# Substitutions in an antibody against a MarR-type protein

The target is an HTH MarR-type domain-containing protein from Lactobacillaceae: MTHHFYETCAYFTAARYMRTVEGLATQTFQPTGMKPAYSYIMLALEDRHPQTVTDLATTLGYDRSSIYRMVQRLEQRGLVRLYPVGKSATVDLLPNSAAFLKTANQCLSAWGQLTDAKLGPDKAAMTRLLTTNNAKLRS

The starting antibody Fv, numbered sequentially along each chain: VH: EVQLVESGGGLVQPGGSLRLSCAASGFTFSDYEMNWVRQAPGKGLEWVSWIFLRGGFKYYADSVKGRFTISRDNAKNSLSLQMNSLRDEDTAVYYCARDLDSSAGHFADVWGQGTTVTVSS VL: DIQMTQSPSSVSASVGDRVTITCRASQGIKNRLAWYQQKPGKAPKFLIYATSNLQSGVPSRFSGSGSGTDFTLTISSLQPEDFATYYCLQSNSGTDTFGGGTKVEIK

Computed backbone of the complex, before any changes:
């Protein structure tokens, strides 16, 4: 091999890791009936609701249009409500979200256990570095 | 490039009707709330109407309530203003404007070039 | 509706002068105020949002301040391209209101 990017390029190694993680997370969150991203939106709303689409996008690292599409799907399932407060596009939980949130929390716990088992002590260092390095790249 | 292009302006008699259109390009139209703003000749800016990113929620200035209807077609990337029972004071340049959504409020950030409506006998 | 009183209605100034424009709201609007610049025959240009945040590409000689009911746009050193009409806009709730405008003329 004349190239070293397979193990050293920040973009390539992160992208390869994410493709592997996506497959495992999709499996683990399957009891929700939705892709993992929907659970993280609902869990963010569990932490604080109501909140704007812009705030959700910023907190979760999505563009605004991706949040709108996912919120619309969650609304179609009766889990959230999308409405203006004044003119700000706002998302709130509906009472029917309780069963979904229970399942999503169970899936999140199972995901934590799975990644603890597979990554071992390296998991904590990895997630800390991903968080701090993402902040450096955004500054 | 984000662009808004108004059309449908013209000369109309008092009591008449006119439909304005605004074609949007360069952004995902269905993700943004939209405004109409007008400016009478030699006068200041007057906000006219606002519509949510989906139909069903709308605001109007008191001067146009009951006479004007804002609407949007997200499949066609278009905003419309149906103007009925037109009066002399409705003579203006009409601007289509996209909202900047923020936690501190909303503000029209991208404007079209405007289309002129003249209400005259 | 919230009334916006903008003053002065016009100002005549030289290049390099400091220009101050004020808006007063008929009731509290928190920080929910924007400033626009309009040149003859052109659509308004978005300058400042949420009282003091400069829009991308706006020169740093523009600044905004205030809260509640009293707000100020300042041009610290007037340039030839700054002659225009300036409008404040409140957007505290469902309906928006522009100020009457301030025409800035170069002597």

All structures and effects on binding here are a model's plausible guesses, computed rather than measured.

## 1. VH E33->D

What's the verdict on VH E33->D? Favourable: predicted binding improves over the starting design.

In CDR-H1, VH E33 forms a salt bridge with target R64. Aspartate keeps the charge but is one methylene shorter, and it gives up that bridge and only grazes target K87. These contacts do not explain the gain. This candidate becomes the baseline, the design on which further substitutions are made.

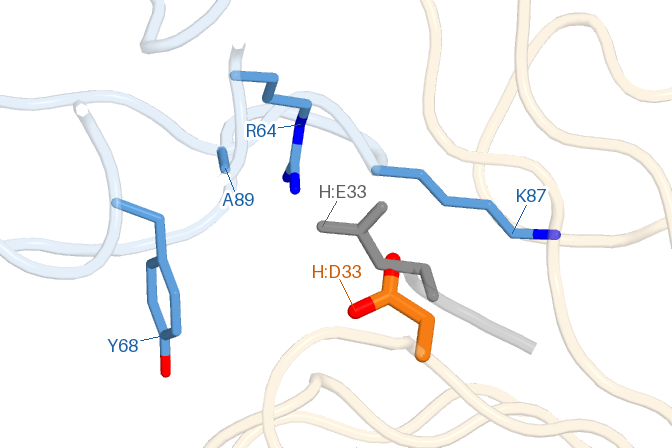
VH E33->D, with the old side chain in gray, the new one in orange, and target R64, Y68, K87 and A89 in blue. These views use one predicted model apiece and draw its polar contacts as dashes; a bond that most other predictions lack is treated as absent in the text.

## 2. VL D96->R

Does VL D96->R make the antibody bind the target better? No, it is predicted to bind far worse.

VL D96, in CDR-L3, makes a salt bridge with K87 in a target loop. With arginine, no reliable binding pose emerges. A likely reason is that a positive charge now faces the lysine, turning attraction into repulsion. The baseline keeps the aspartate.

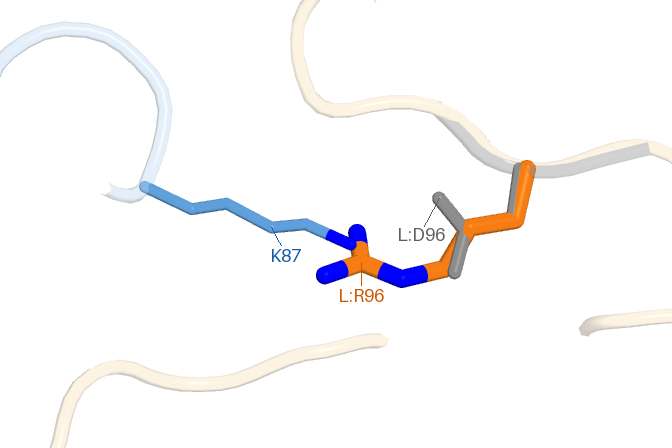
VL D96->R beside target K87, with the candidate overlaid on the baseline's pose.

## 3. VL T95->R

How does VL T95->R affect recognition of the target? Modelled recognition looks essentially the same.

Neither threonine nor arginine makes a lasting target contact from this CDR-L3 position. That probably explains why arginine is tolerated here, although it is so costly one residue along. The substitution is not carried forward.

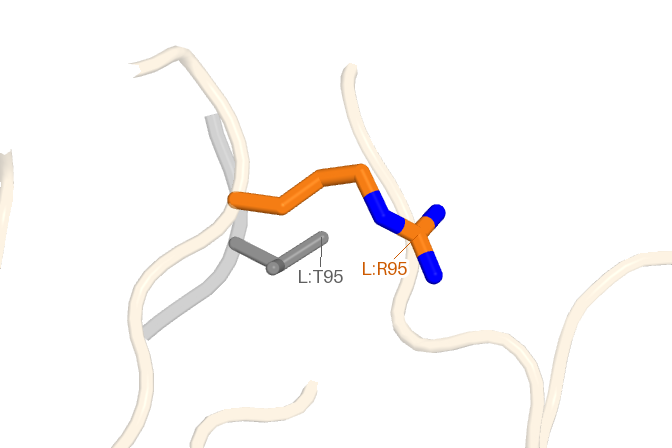
VL T95->R, with no target residue near enough to be drawn.

## 4. VH W50->Y

Which direction does affinity move with VH W50->Y? Sharply downward, in the prediction.

VH W50, in CDR-H2, rests against target P84 and K87. The tyrosine candidate cannot be placed on the target with confidence. Tyrosine is still aromatic, but its smaller ring may fail to cover the proline and the lysine's hydrocarbon stem as tryptophan does. The tryptophan stays.

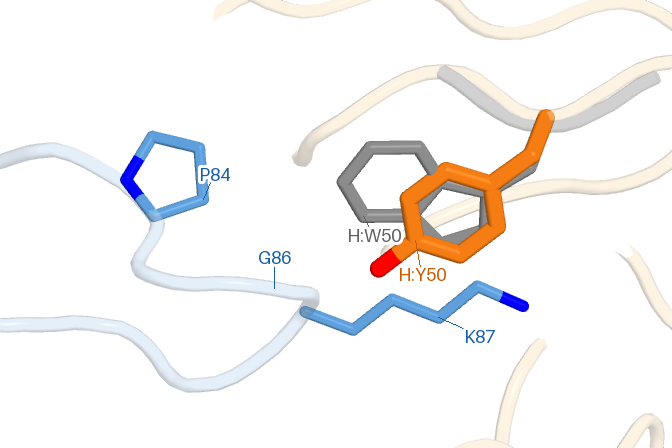
VH W50->Y overlaid on the baseline's pose, near target P84, G86 and K87.

## 5. VH F52->G

What's the verdict on VH F52->G? Unfavourable, with weaker predicted binding.

VH F52, in CDR-H2, lies across target strand residues L82, Y83, P84 and A89. Glycine holds none of them, and the antibody shifts. VH W50 leaves target P84, and VH R54 loses its salt bridge with target E75. VH D33 and L53 gain contacts with target R64, but VH D31 approaches the similarly charged target D63. The lost aromatic packing probably outweighs the gains, and the baseline stands.

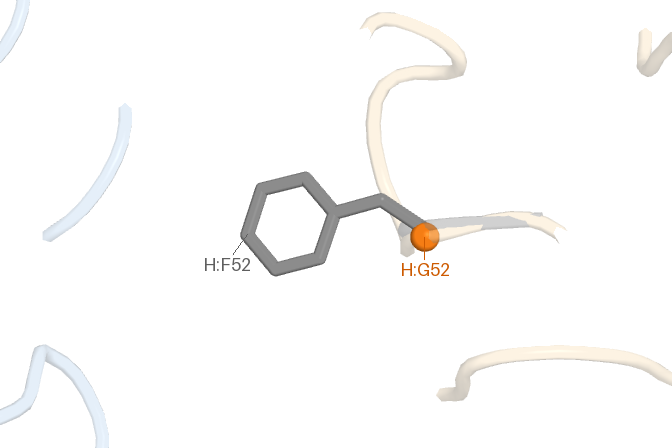
VH F52->G, with the baseline overlaid on the new pose and no target residue close enough to show.

## 6. VH F52->W

Does VH F52->W make the antibody bind better? No, computed binding is worse.

Tryptophan touches the same target residues as phenylalanine: L82, Y83, P84 and A89. VH D101 gains a hydrogen bond to target T54 and VH H106 meets target S88, but VH F57 loses contact with target Y83. The larger ring may crowd its neighbour without reaching any new target residue itself. Phenylalanine is retained.

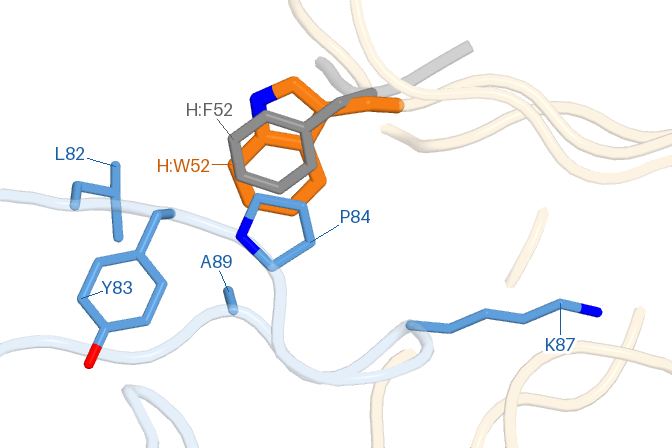
VH F52->W among target L82, Y83, P84, K87 and A89.

## 7. VH N35->G

What does VH N35->G do to recognition of the target? Recognition is predicted to suffer.

VH N35, in CDR-H1, only brushes target K87, and glycine makes no stable contact. Yet the pose changes. VH W50 and F52 both leave target P84, VH F52 meets target Y68 as VH L53 loses it, and VH D33 and L53 engage target R64. The asparagine may therefore matter mainly by supporting nearby binder side chains. It remains in the baseline.

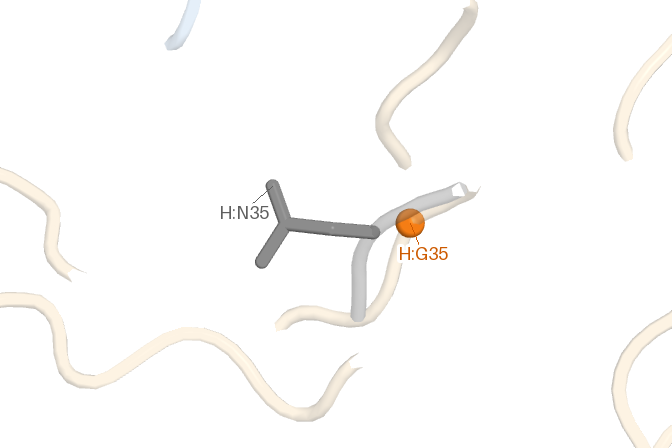
VH N35->G, with the baseline superimposed on the new pose and no target residue within drawing range.

## 8. VH R54->G

Which way does affinity move with VH R54->G? Upward, according to the model.

VH R54, in CDR-H2, forms a salt bridge with target E75, whereas glycine just skims target Y68. The antibody settles differently: VH D33 pairs with target R64, and VH F52 meets target Y68. VH W50 and F52 release target P84, and VH D31 nears the like charge of target D63.

Removing a long side chain may let the loop fit better against the target helix. Similar contact changes accompany losses in candidates 5 and 7, so they cannot alone explain the gain. This candidate becomes the baseline.

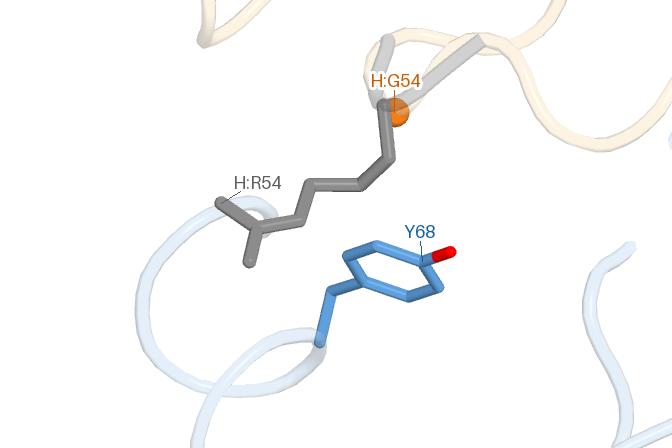
VH R54->G near target Y68, with the earlier antibody overlaid on the new pose.

## 9. VH H106->T

What's the verdict on VH H106->T? Unfavourable: binding is expected to weaken.

In CDR-H3, VH H106 leans against target K87, while threonine scarcely reaches it. The short, branched side chain probably leaves the lysine less well enclosed than the histidine ring does. Histidine stays.

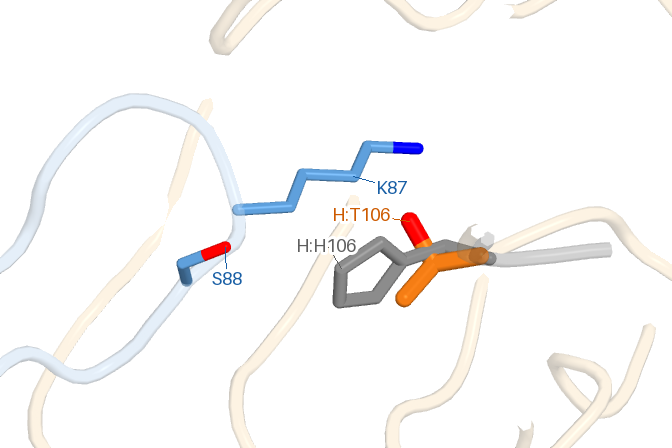
VH H106->T next to target K87 and S88.

## 10. VH G54->F

Does VH G54->F improve binding? No, the candidate is predicted to bind worse than the baseline.

Where glycine makes only glancing contact with target Y68, phenylalanine presses against target S65, Y68 and R69. However, neighbouring VH L53 loses its hold on target Y68. Since both arginine and phenylalanine fare worse than glycine, bulk here seems to hinder the loop's fit even when it adds contacts. Glycine is kept.

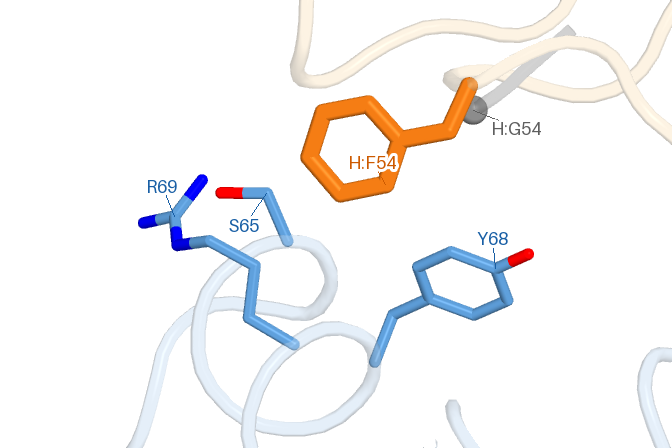
VH G54->F with target S65, Y68 and R69.

## 11. VH F52->H

How does VH F52->H change recognition of the target? In the prediction, it looks about the same.

In the baseline's present pose, VH F52 contacts target Y68 and A89, and histidine does likewise. A flat ring of moderate size may be what this position needs. That would also fit the losses with glycine and tryptophan, although those come from the earlier pose. The baseline keeps phenylalanine.

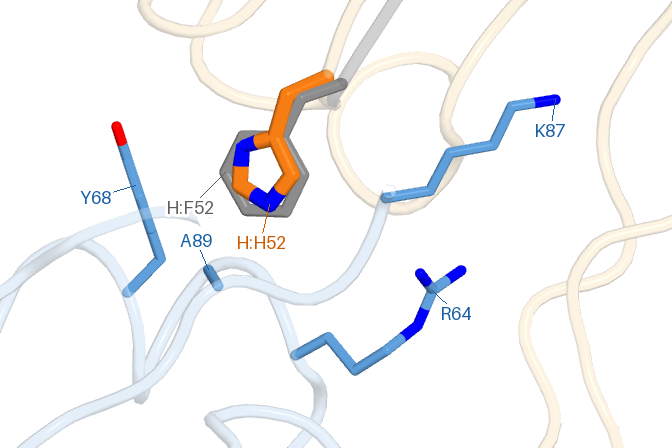
VH F52->H amid target R64, Y68, K87 and A89.

## 12. VH F57->W

Which direction does affinity take with VH F57->W? Predicted affinity rises.

VH F57, in CDR-H2, covers target Y83, P84 and A89. Tryptophan keeps these contacts and extends to target L82, while VH D31 gains a hydrogen bond to the backbone of target S65. The broader ring plausibly suits this largely nonpolar strand surface. The substitution joins the baseline.

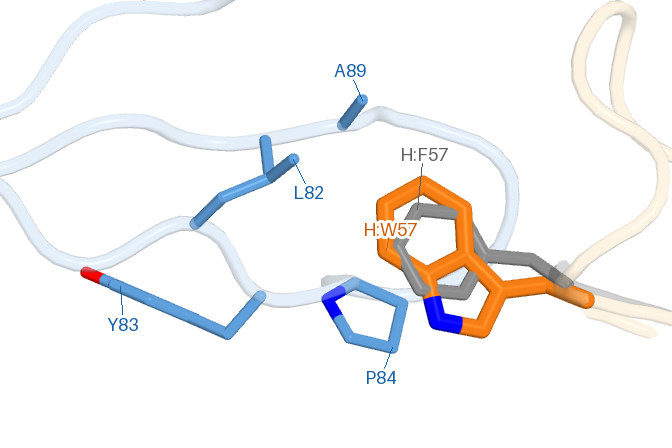
VH F57->W against target L82, Y83, P84 and A89.

## 13. VH G56->N

What's the verdict on VH G56->N? Favourable: modelled binding improves.

VH G56, in CDR-H2, has no persistent contact with the target. Asparagine forms a hydrogen bond to target Y68. Its amide can donate or accept such bonds, making it a good partner for tyrosine, and this probably accounts for the gain. The substitution is carried forward.

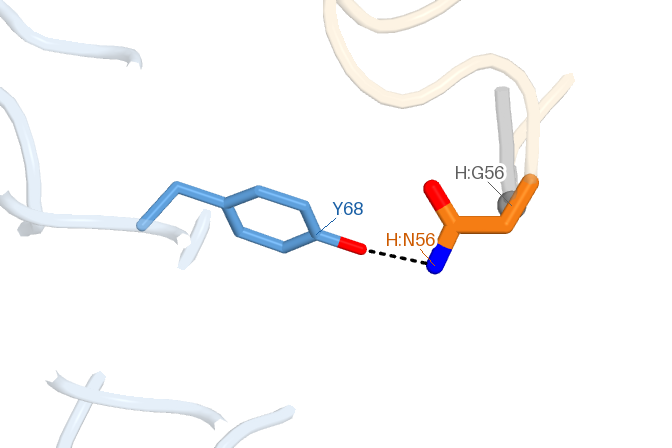
VH G56->N beside target Y68.

## 14. VH D33->T

Does VH D33->T make the antibody bind better? No, predicted binding is far worse.

In the baseline, VH D33 forms a salt bridge with target R64. With threonine, the model finds no trustworthy pose. Both glutamate and aspartate support a bound pose, which suggests that negative charge matters here, though threonine's branched shape could also contribute. Aspartate is retained.

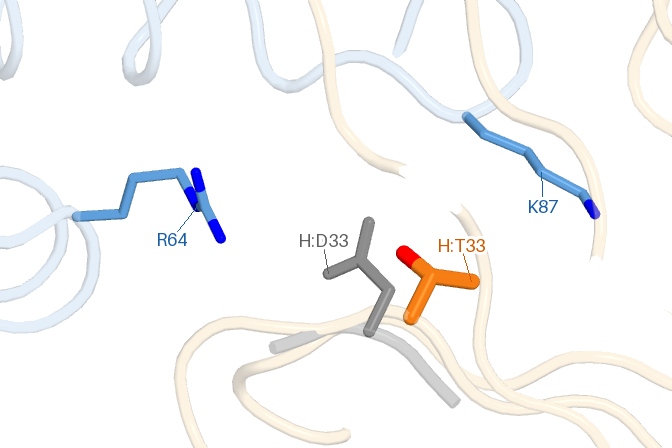
VH D33->T with target R64 and K87.

## What the predictions favour

The best design overall is candidate 13, which carries VH E33->D, R54->G, G56->N and F57->W. It is predicted to bind far better than the starting antibody, and its interface is modelled with confidence.

Its sequence: VH: EVQLVESGGGLVQPGGSLRLSCAASGFTFSDYDMNWVRQAPGKGLEWVSWIFLGGNWKYYADSVKGRFTISRDNAKNSLSLQMNSLRDEDTAVYYCARDLDSSAGHFADVWGQGTTVTVSS VL: DIQMTQSPSSVSASVGDRVTITCRASQGIKNRLAWYQQKPGKAPKFLIYATSNLQSGVPSRFSGSGSGTDFTLTISSLQPEDFATYYCLQSNSGTDTFGGGTKVEIK

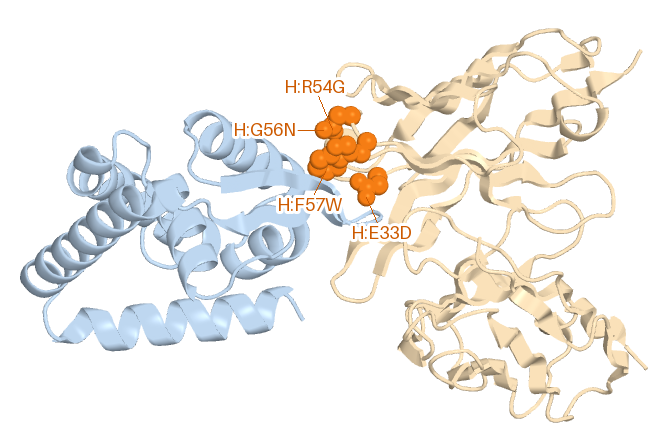
The whole final complex, with the target in pale blue, the antibody in pale orange and side chains that differ from the start as orange spheres.

The predictions favour acidic partners for target R64 and K87. VH D33 and D101 pair with the arginine, and VL D96 pairs with the lysine. Target K87 is also surrounded by the rings of VH W50, Y59 and H106, and forms a hydrogen bond with VL S91.

On the target strands, a broad aromatic side chain is favoured at VH 57. Around target Y68, the preferred arrangement has a medium ring at VH 52, nonpolar contact from VH L53, glycine at VH 54 and a hydrogen-bonding amide at VH 56. VH D31 adds hydrogen bonds to target R64 and S65, despite lying close to target D63.

The predictions argue most strongly against reversing the charge at VL 96, replacing the acid at VH 33 with threonine, or shrinking VH W50 to tyrosine. They also disfavour bulk at VH 54, either size extreme at VH 52, and trimming VH N35 or H106. An added contact is best judged together with what it costs the neighbouring residues.